# Remodelling a minibinder against a DUF721 domain

A phenylalanine stands out on one helix of the DUF721 domain-containing protein from Cytophagales. It lies among smaller hydrophobic residues, between a proline-bearing loop and strands rich in lysine and arginine. A helical minibinder of 93 residues was modelled across this surface. All structures and binding effects described here were computed, not measured.

Target sequence: MYDKEYNKLPSRRTPDPKPIGEALKAFLDAQKWSVKYESNRLKVDWAKIVGEFVAQQTEKVEIRNKKIFIRVAQPTLRYELLMQKTSIIYRVNSHFGKRMIEDVVLL

Starting binder: SAMARFERAFRRELEPVVELTRELIAEAMEDGLEALDAVEEFVDDTFDFLARVIEENKGDYTPEQVRAMRRLSREYKRFLKRLVEEAKEELRQ

The two are predicted to dock like this:
Amino acid sequence: MYDKEYNKLPSRRTPDPKPIGEALKAFLDAQKWSVKYESNRLKVDWAKIVGEFVAQQTEKVEIRNKKIFIRVAQPTLRYELLMQKTSIIYRVNSHFGKRMIEDVVLL
Amino acid sequence: SAMARFERAFRRELEPVVELTRELIAEAMEDGLEALDAVEEFVDDTFDFLARVIEENKGDYTPEQVRAMRRLSREYKRFLKRLVEEAKEELRQ
Repeated sequence: MYDKEYNKLPSRRTPDPKPIGEALKAFLDAQKWSVKYESNRLKVDWAKIVGEFVAQQTEKVEIRNKKIFIRVAQPTLRYELLMQKTSIIYRVNSHFGKRMIEDVVLL
Repeated sequence: SAMARFERAFRRELEPVVELTRELIAEAMEDGLEALDAVEEFVDDTFDFLARVIEENKGDYTPEQVRAMRRLSREYKRFLKRLVEEAKEELRQ
């Protein structure tokens, strides 16, 4: 009898950390989906953002954690894009209407 | 003990972050040091989020459980950031 009424208090405390883990899993899933979705949108619209010539020469474009990764076939074009990082950031963010990227990485 | 079981359960909830971070490192190794910097930022963002969730839900746990979650979160963050740094060191060789 001792402690039964005491031990029947409404459980305001969860003894296991599962709810914390579920929130973390949802965060991780959202990050994976956002990367895939944004990168696919970017690939579809790339020519509109940088022009047909640059787009035709682009071997890879991908967004990872607010950075855009670009690989182009020709070294001279790579150098030109490197000199235009600020313009690329502006055009990508303007095209999508939000601060999607903060930096450009030439692969 | 009950705390030992709680800590094991929490470590188990963190294993998906470890698994994903290893995958991201492997992918980033193909693209170089700046790609690994992005993985490190992912680790930081993830553990910033985890810290917020722990604080928002701390009323559901004992102070000892909250301290354990904070400690384990810091330990896992340090471990994962070390994995990224080791990958960077490997690329520099």

Each round made substitutions in the template, the best design up to that point.

## Round 1: L20->Y

L20, on the binder's first helix, lay against target L28 and K32. Tyrosine was predicted to strengthen binding, and this variant became the template. The ring kept only the K32 contact, perhaps gaining from its broad face against the lysine's aliphatic stem.

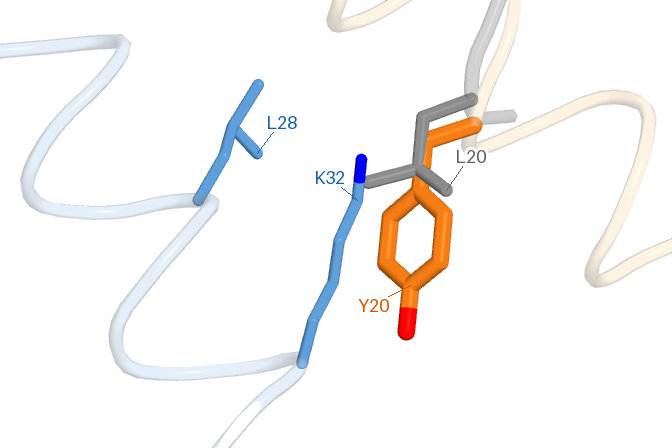
L20->Y near target L28 and K32, with the old side chain gray, the new one orange and target residues blue. Here and below, any dashes link polar atoms that lie close in one sampled model; only those that persist from model to model count as bonds in the text.

## Round 2: Y20->P/E34->D/T62->D

Binder Y20 rested on target K32 and E34 on target V105, while loop residue T62 had no steady partner. The variant scored below the template and was dropped. D34 still reached V105, but P20 and D62 made no lasting contact, and the binder's hold on target F27 and L28 loosened. Proline may have distorted the first helix, though it was not tested alone.

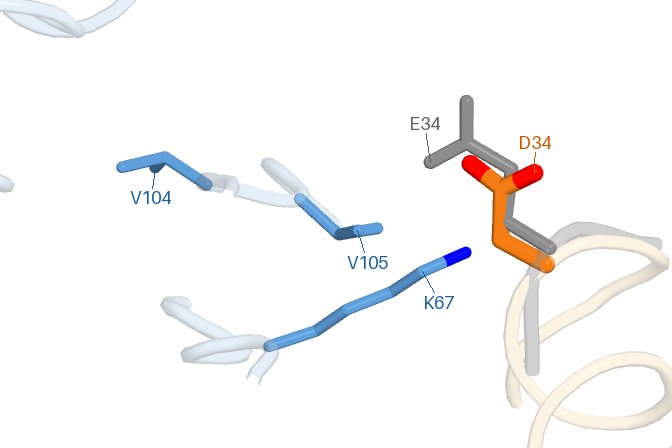
E34->D with target K67, V104 and V105.

## Round 3: T46->R

T46, on the second helix, touched target F27. With arginine, predicted affinity fell sharply, and the template was kept. No reliable pose emerged, so I could only suspect that these surroundings accommodated a long, charged side chain poorly.

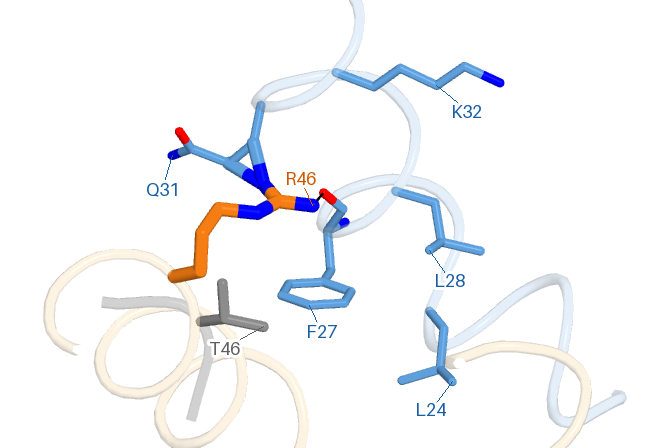
T46->R beside target L24, F27, L28, Q31 and K32.

## Round 4: E13->H/A35->D/T62->D

Binder E13 sat over target G21, A35 met target F69, and T62 was free of the target. The combination was predicted to destabilize the complex and was discarded. H13 added a contact with target P17, and D35 formed a salt bridge to target R64. Holding a carboxylate against F69 may have cost more than that returned, but no single substitution could be blamed.

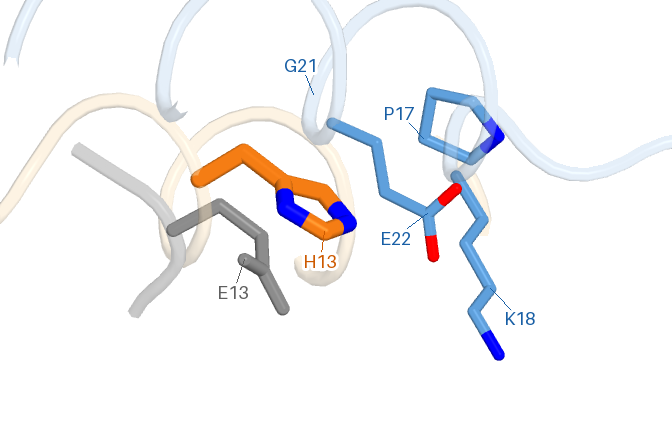
E13->H with target P17, K18, G21 and E22.

## Round 5: F42->E/T46->R

Binder F42 and T46, a helical turn apart, covered target L28 and F27. The pair scored far below the template and was set aside. The complex could not be modelled with confidence; evidently, a neighbouring acid did not rescue the arginine in this background.

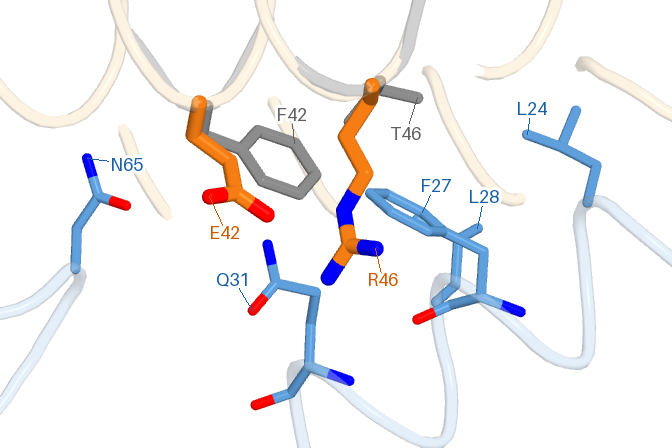
F42->E/T46->R laid onto the template's pose, near target L24, F27, L28, Q31 and N65.

## Round 6: E13->D

This substitution shortened the acid over target G21. Predicted affinity was essentially unchanged, so E13 stayed. Aspartate held the same contact, suggesting that either length served here.

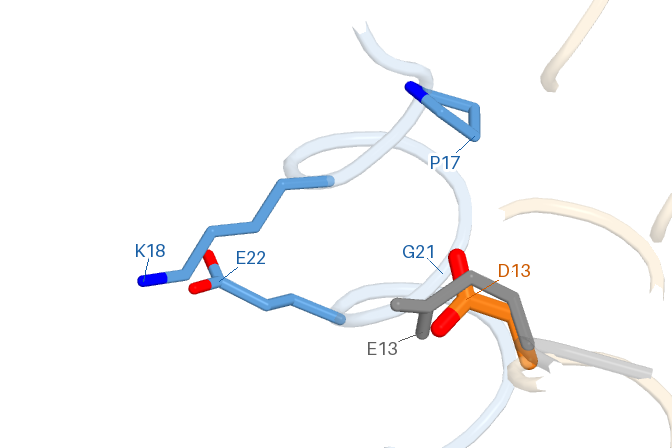
E13->D with target P17, K18, G21 and E22.

## Round 7: D45->Q

D45, on the second helix, only grazed target F27 and N65. Glutamine scored level with the template and was not adopted. It remained just as peripheral, which probably explained the indifference.

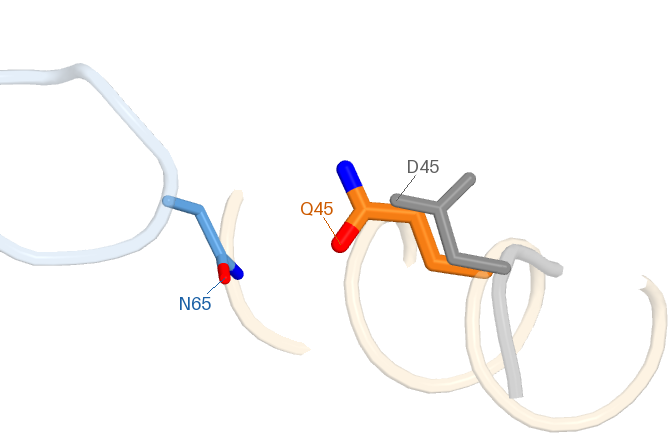
D45->Q beside target N65.

## Round 8: E13->D/A38->V/F42->Q

Binder E13 touched target G21, A38 touched K67, and F42 touched L28. Together the substitutions were predicted to stabilize the complex, and all entered the template. D13 stayed on G21, V38 spanned target K67 and F69, and Q42 traded L28 for N65. Since D13 alone had been neutral, fuller packing by valine or a polar partner for N65 seemed likelier causes, though neither was isolated.

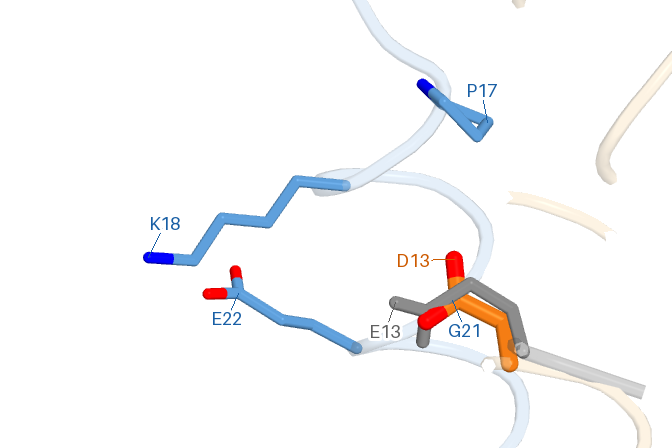
E13->D in this variant, with target P17, K18, G21 and E22.

## Round 9: E19->D/Q65->F

Binder E19 had no stable target contact, and Q65, on the third helix, brushed target T14 and P15. The variant scored about the same and was not kept. D19 stayed clear of the target, while F65 settled on P15, apparently too marginal a contact to matter.

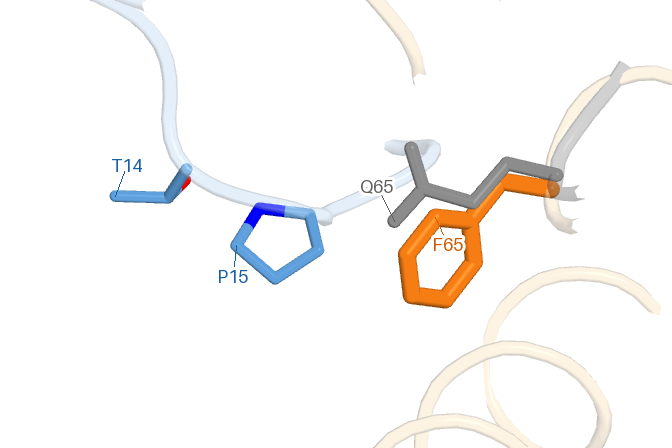
Q65->F near target T14 and P15.

## Round 10: F6->L/L14->Y

On the first helix, F6 lay on target D16 and P17, and L14 scarcely reached target L24. Binding was predicted to weaken, leaving the template in place. L6 retained only P17, and Y14 met target L24 while binder L50 lost it. Either the missing ring or crowding by tyrosine could have been responsible.

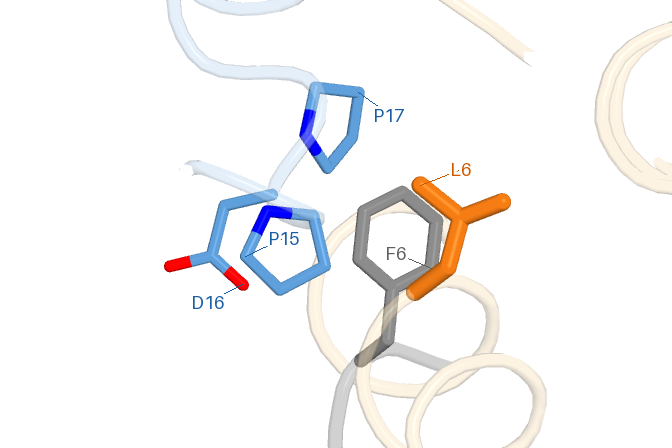
F6->L against target P15, D16 and P17.

## Round 11: F49->L

F49, on the second helix, spanned target A23 and F27. Predicted affinity decreased with leucine, so phenylalanine remained. L49 reached only F27, and neighbouring L50 came off target L24. The smaller side chain probably underfilled this hydrophobic patch.

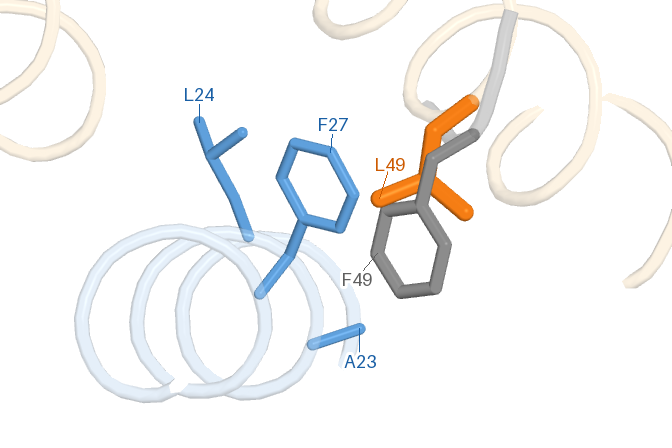
F49->L facing target A23, L24 and F27.

## Round 12: Q65->F

Binder Q65, at the fringe of target T14 and P15, was now replaced by itself. There was no appreciable predicted effect, and the template stood. The ring again lay on P15, supporting the idea that this edge offered little to gain.

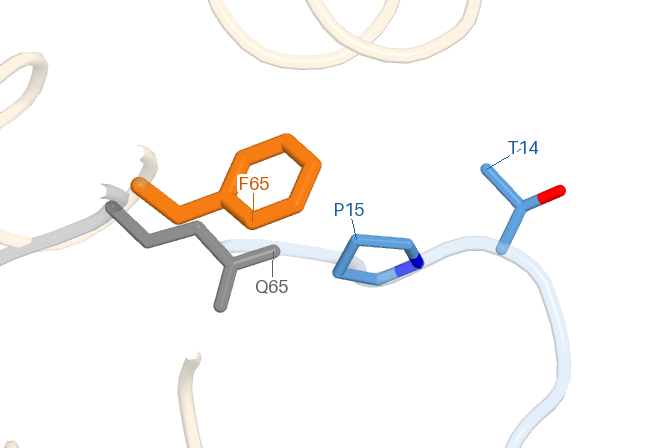
Q65->F alone, beside target T14 and P15.

## Round 13: Q42->E/T46->R

Binder Q42 rested on target N65, and T46 on target F27. This variant scored above the template and replaced it. E42 formed a salt bridge with target R64, which binder D31 gave up and binder L24 now touched. R46 lay along target F27 and L28 and hydrogen-bonded to Q31, using both its greasy stem and its polar tip.

The same two residues had scored far lower in round 5. The only differences were D13 and V38, so perhaps the nearby valine helped seat the helix in a way that suited them.

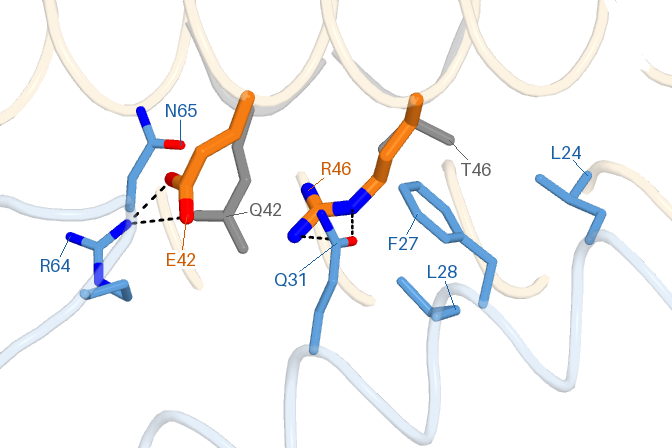
Q42->E/T46->R with target L24, F27, L28, Q31, R64 and N65.

## Round 14: D45->Q

Binder D45 still only skimmed target F27 and N65. Glutamine was predicted to strengthen binding and was carried forward. It now hydrogen-bonded to N65, as it had not in round 7. The intervening substitutions had presumably brought that partner within reach of the longer amide.

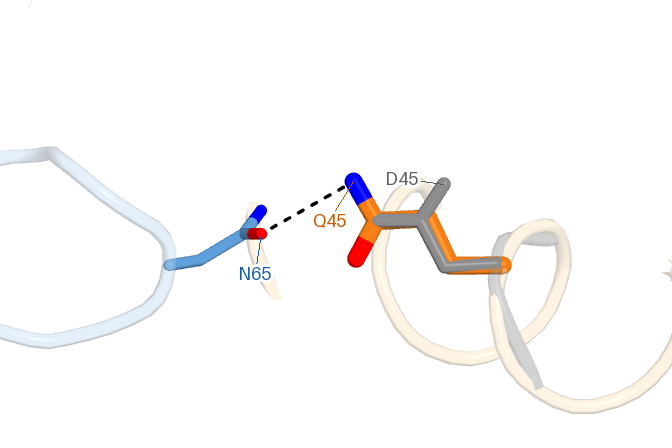
D45->Q on the later template, next to target N65.

## Round 15: D13->E

This reversion restored the original acid over target G21, where D13 had sat. It was predicted to destabilize the complex severely and was rejected. No convincing pose was found. Glutamate had been tolerated in earlier templates, and the contacts did not explain the difference.

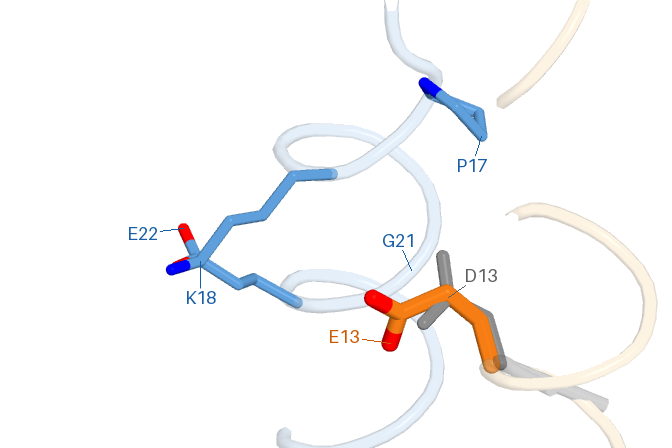
D13->E laid onto the template's pose, near target P17, K18, G21 and E22.

## Round 16: D31->P

D31, late in the first helix, formed salt bridges with target K60 and R71 and touched L107. Proline scored far below the template, which was retained. The binder had no dependable placement, plausibly because proline both removed the charge pairing and strained the helix.

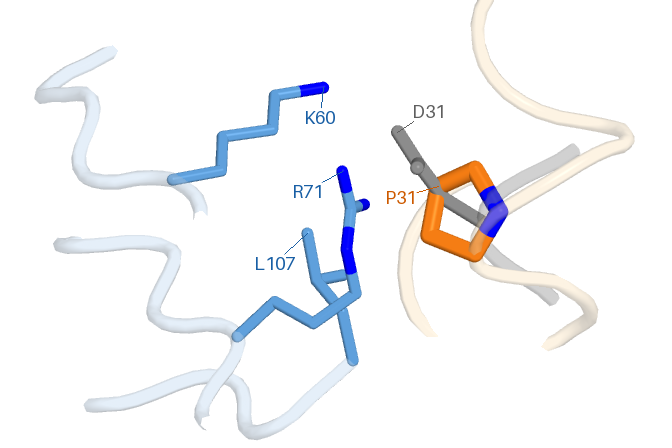
D31->P laid onto the template's pose, with target K60, R71 and L107.

## Round 17: L24->K

Binder L24, on the first helix, leaned on target R64. Predicted affinity dropped steeply with lysine, and leucine was kept. K24 found no steady partner, and binder E42 lost its salt bridge to R64, which paired with D31 instead. A positive charge beside that arginine probably upset the arrangement.

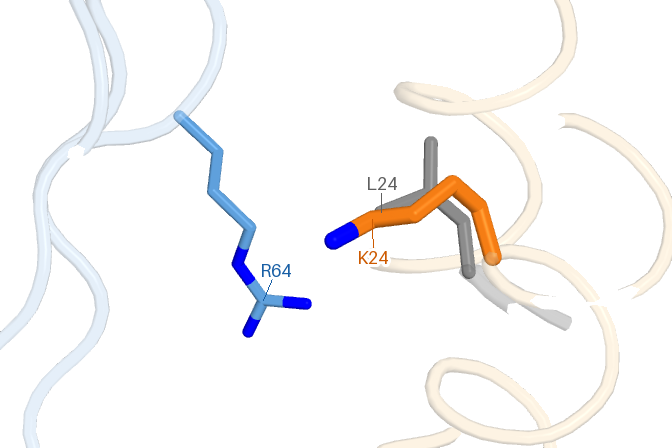
L24->K near target R64.

## Round 18: D60->S

D60, at the end of the second helix, made only glancing contact with target R13 and T14. Serine left predicted binding about where it was and was not taken up. A backbone-to-backbone hydrogen bond to T14 appeared, but seemingly added little at this edge.

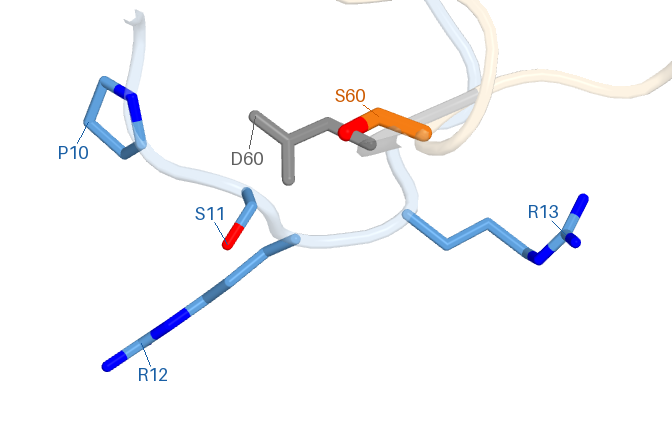
D60->S near target P10, S11, R12 and R13.

## Round 19: F49->T

Binder F49 covered target A23, L24 and F27. Threonine was predicted to weaken binding greatly and was not kept. No trustworthy pose remained. As with leucine, lost hydrophobic bulk was the likely cause, this time more extreme.

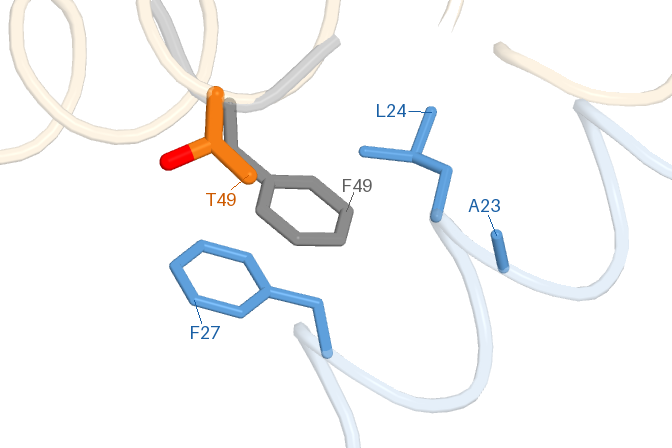
F49->T laid onto the template's pose, facing target A23, L24 and F27.

## What the target wants from a binder

The best design came from round 14 and carried E13->D/L20->Y/A38->V/F42->E/D45->Q/T46->R. It scored far above the starting binder, with a confidently predicted interface.

Final binder: SAMARFERAFRRDLEPVVEYTRELIAEAMEDGLEALDVVEEEVDQRFDFLARVIEENKGDYTPEQVRAMRRLSREYKRFLKRLVEEAKEELRQ

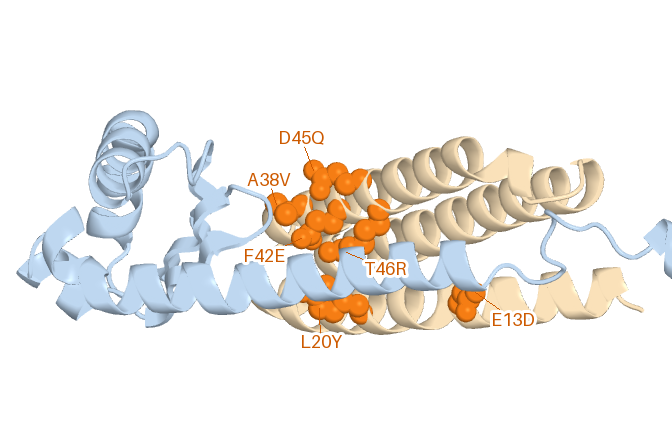
The final complex, with the target pale blue, the binder pale orange and side chains differing from the start as orange spheres.

The predictions favored hydrophobic cover for the target's helix, notably a large aromatic at binder position 49 against A23, L24 and F27. Binder L50, V53, I54, Y61 and M69 extended that cover as far as target I20. Rings also suited position 20, by target K32, and probably position 6, over target P17.

Toward the basic strands, the favored binder had acids: D31 for target K60 and R71, E41 for K67, and E42 for R64. Hydrophobic L24 and V38 packed alongside them. Binder Q45 and R46 supplied hydrogen bonds to target N65 and Q31, but were favored only in later templates, R46 together with E42. In that setting, position 13 preferred aspartate to glutamate.

The predictions argued against shrinking F49, placing a positive charge at position 24, or putting proline in the first helix. Extra contacts with target T14 and P15 brought no predicted gain.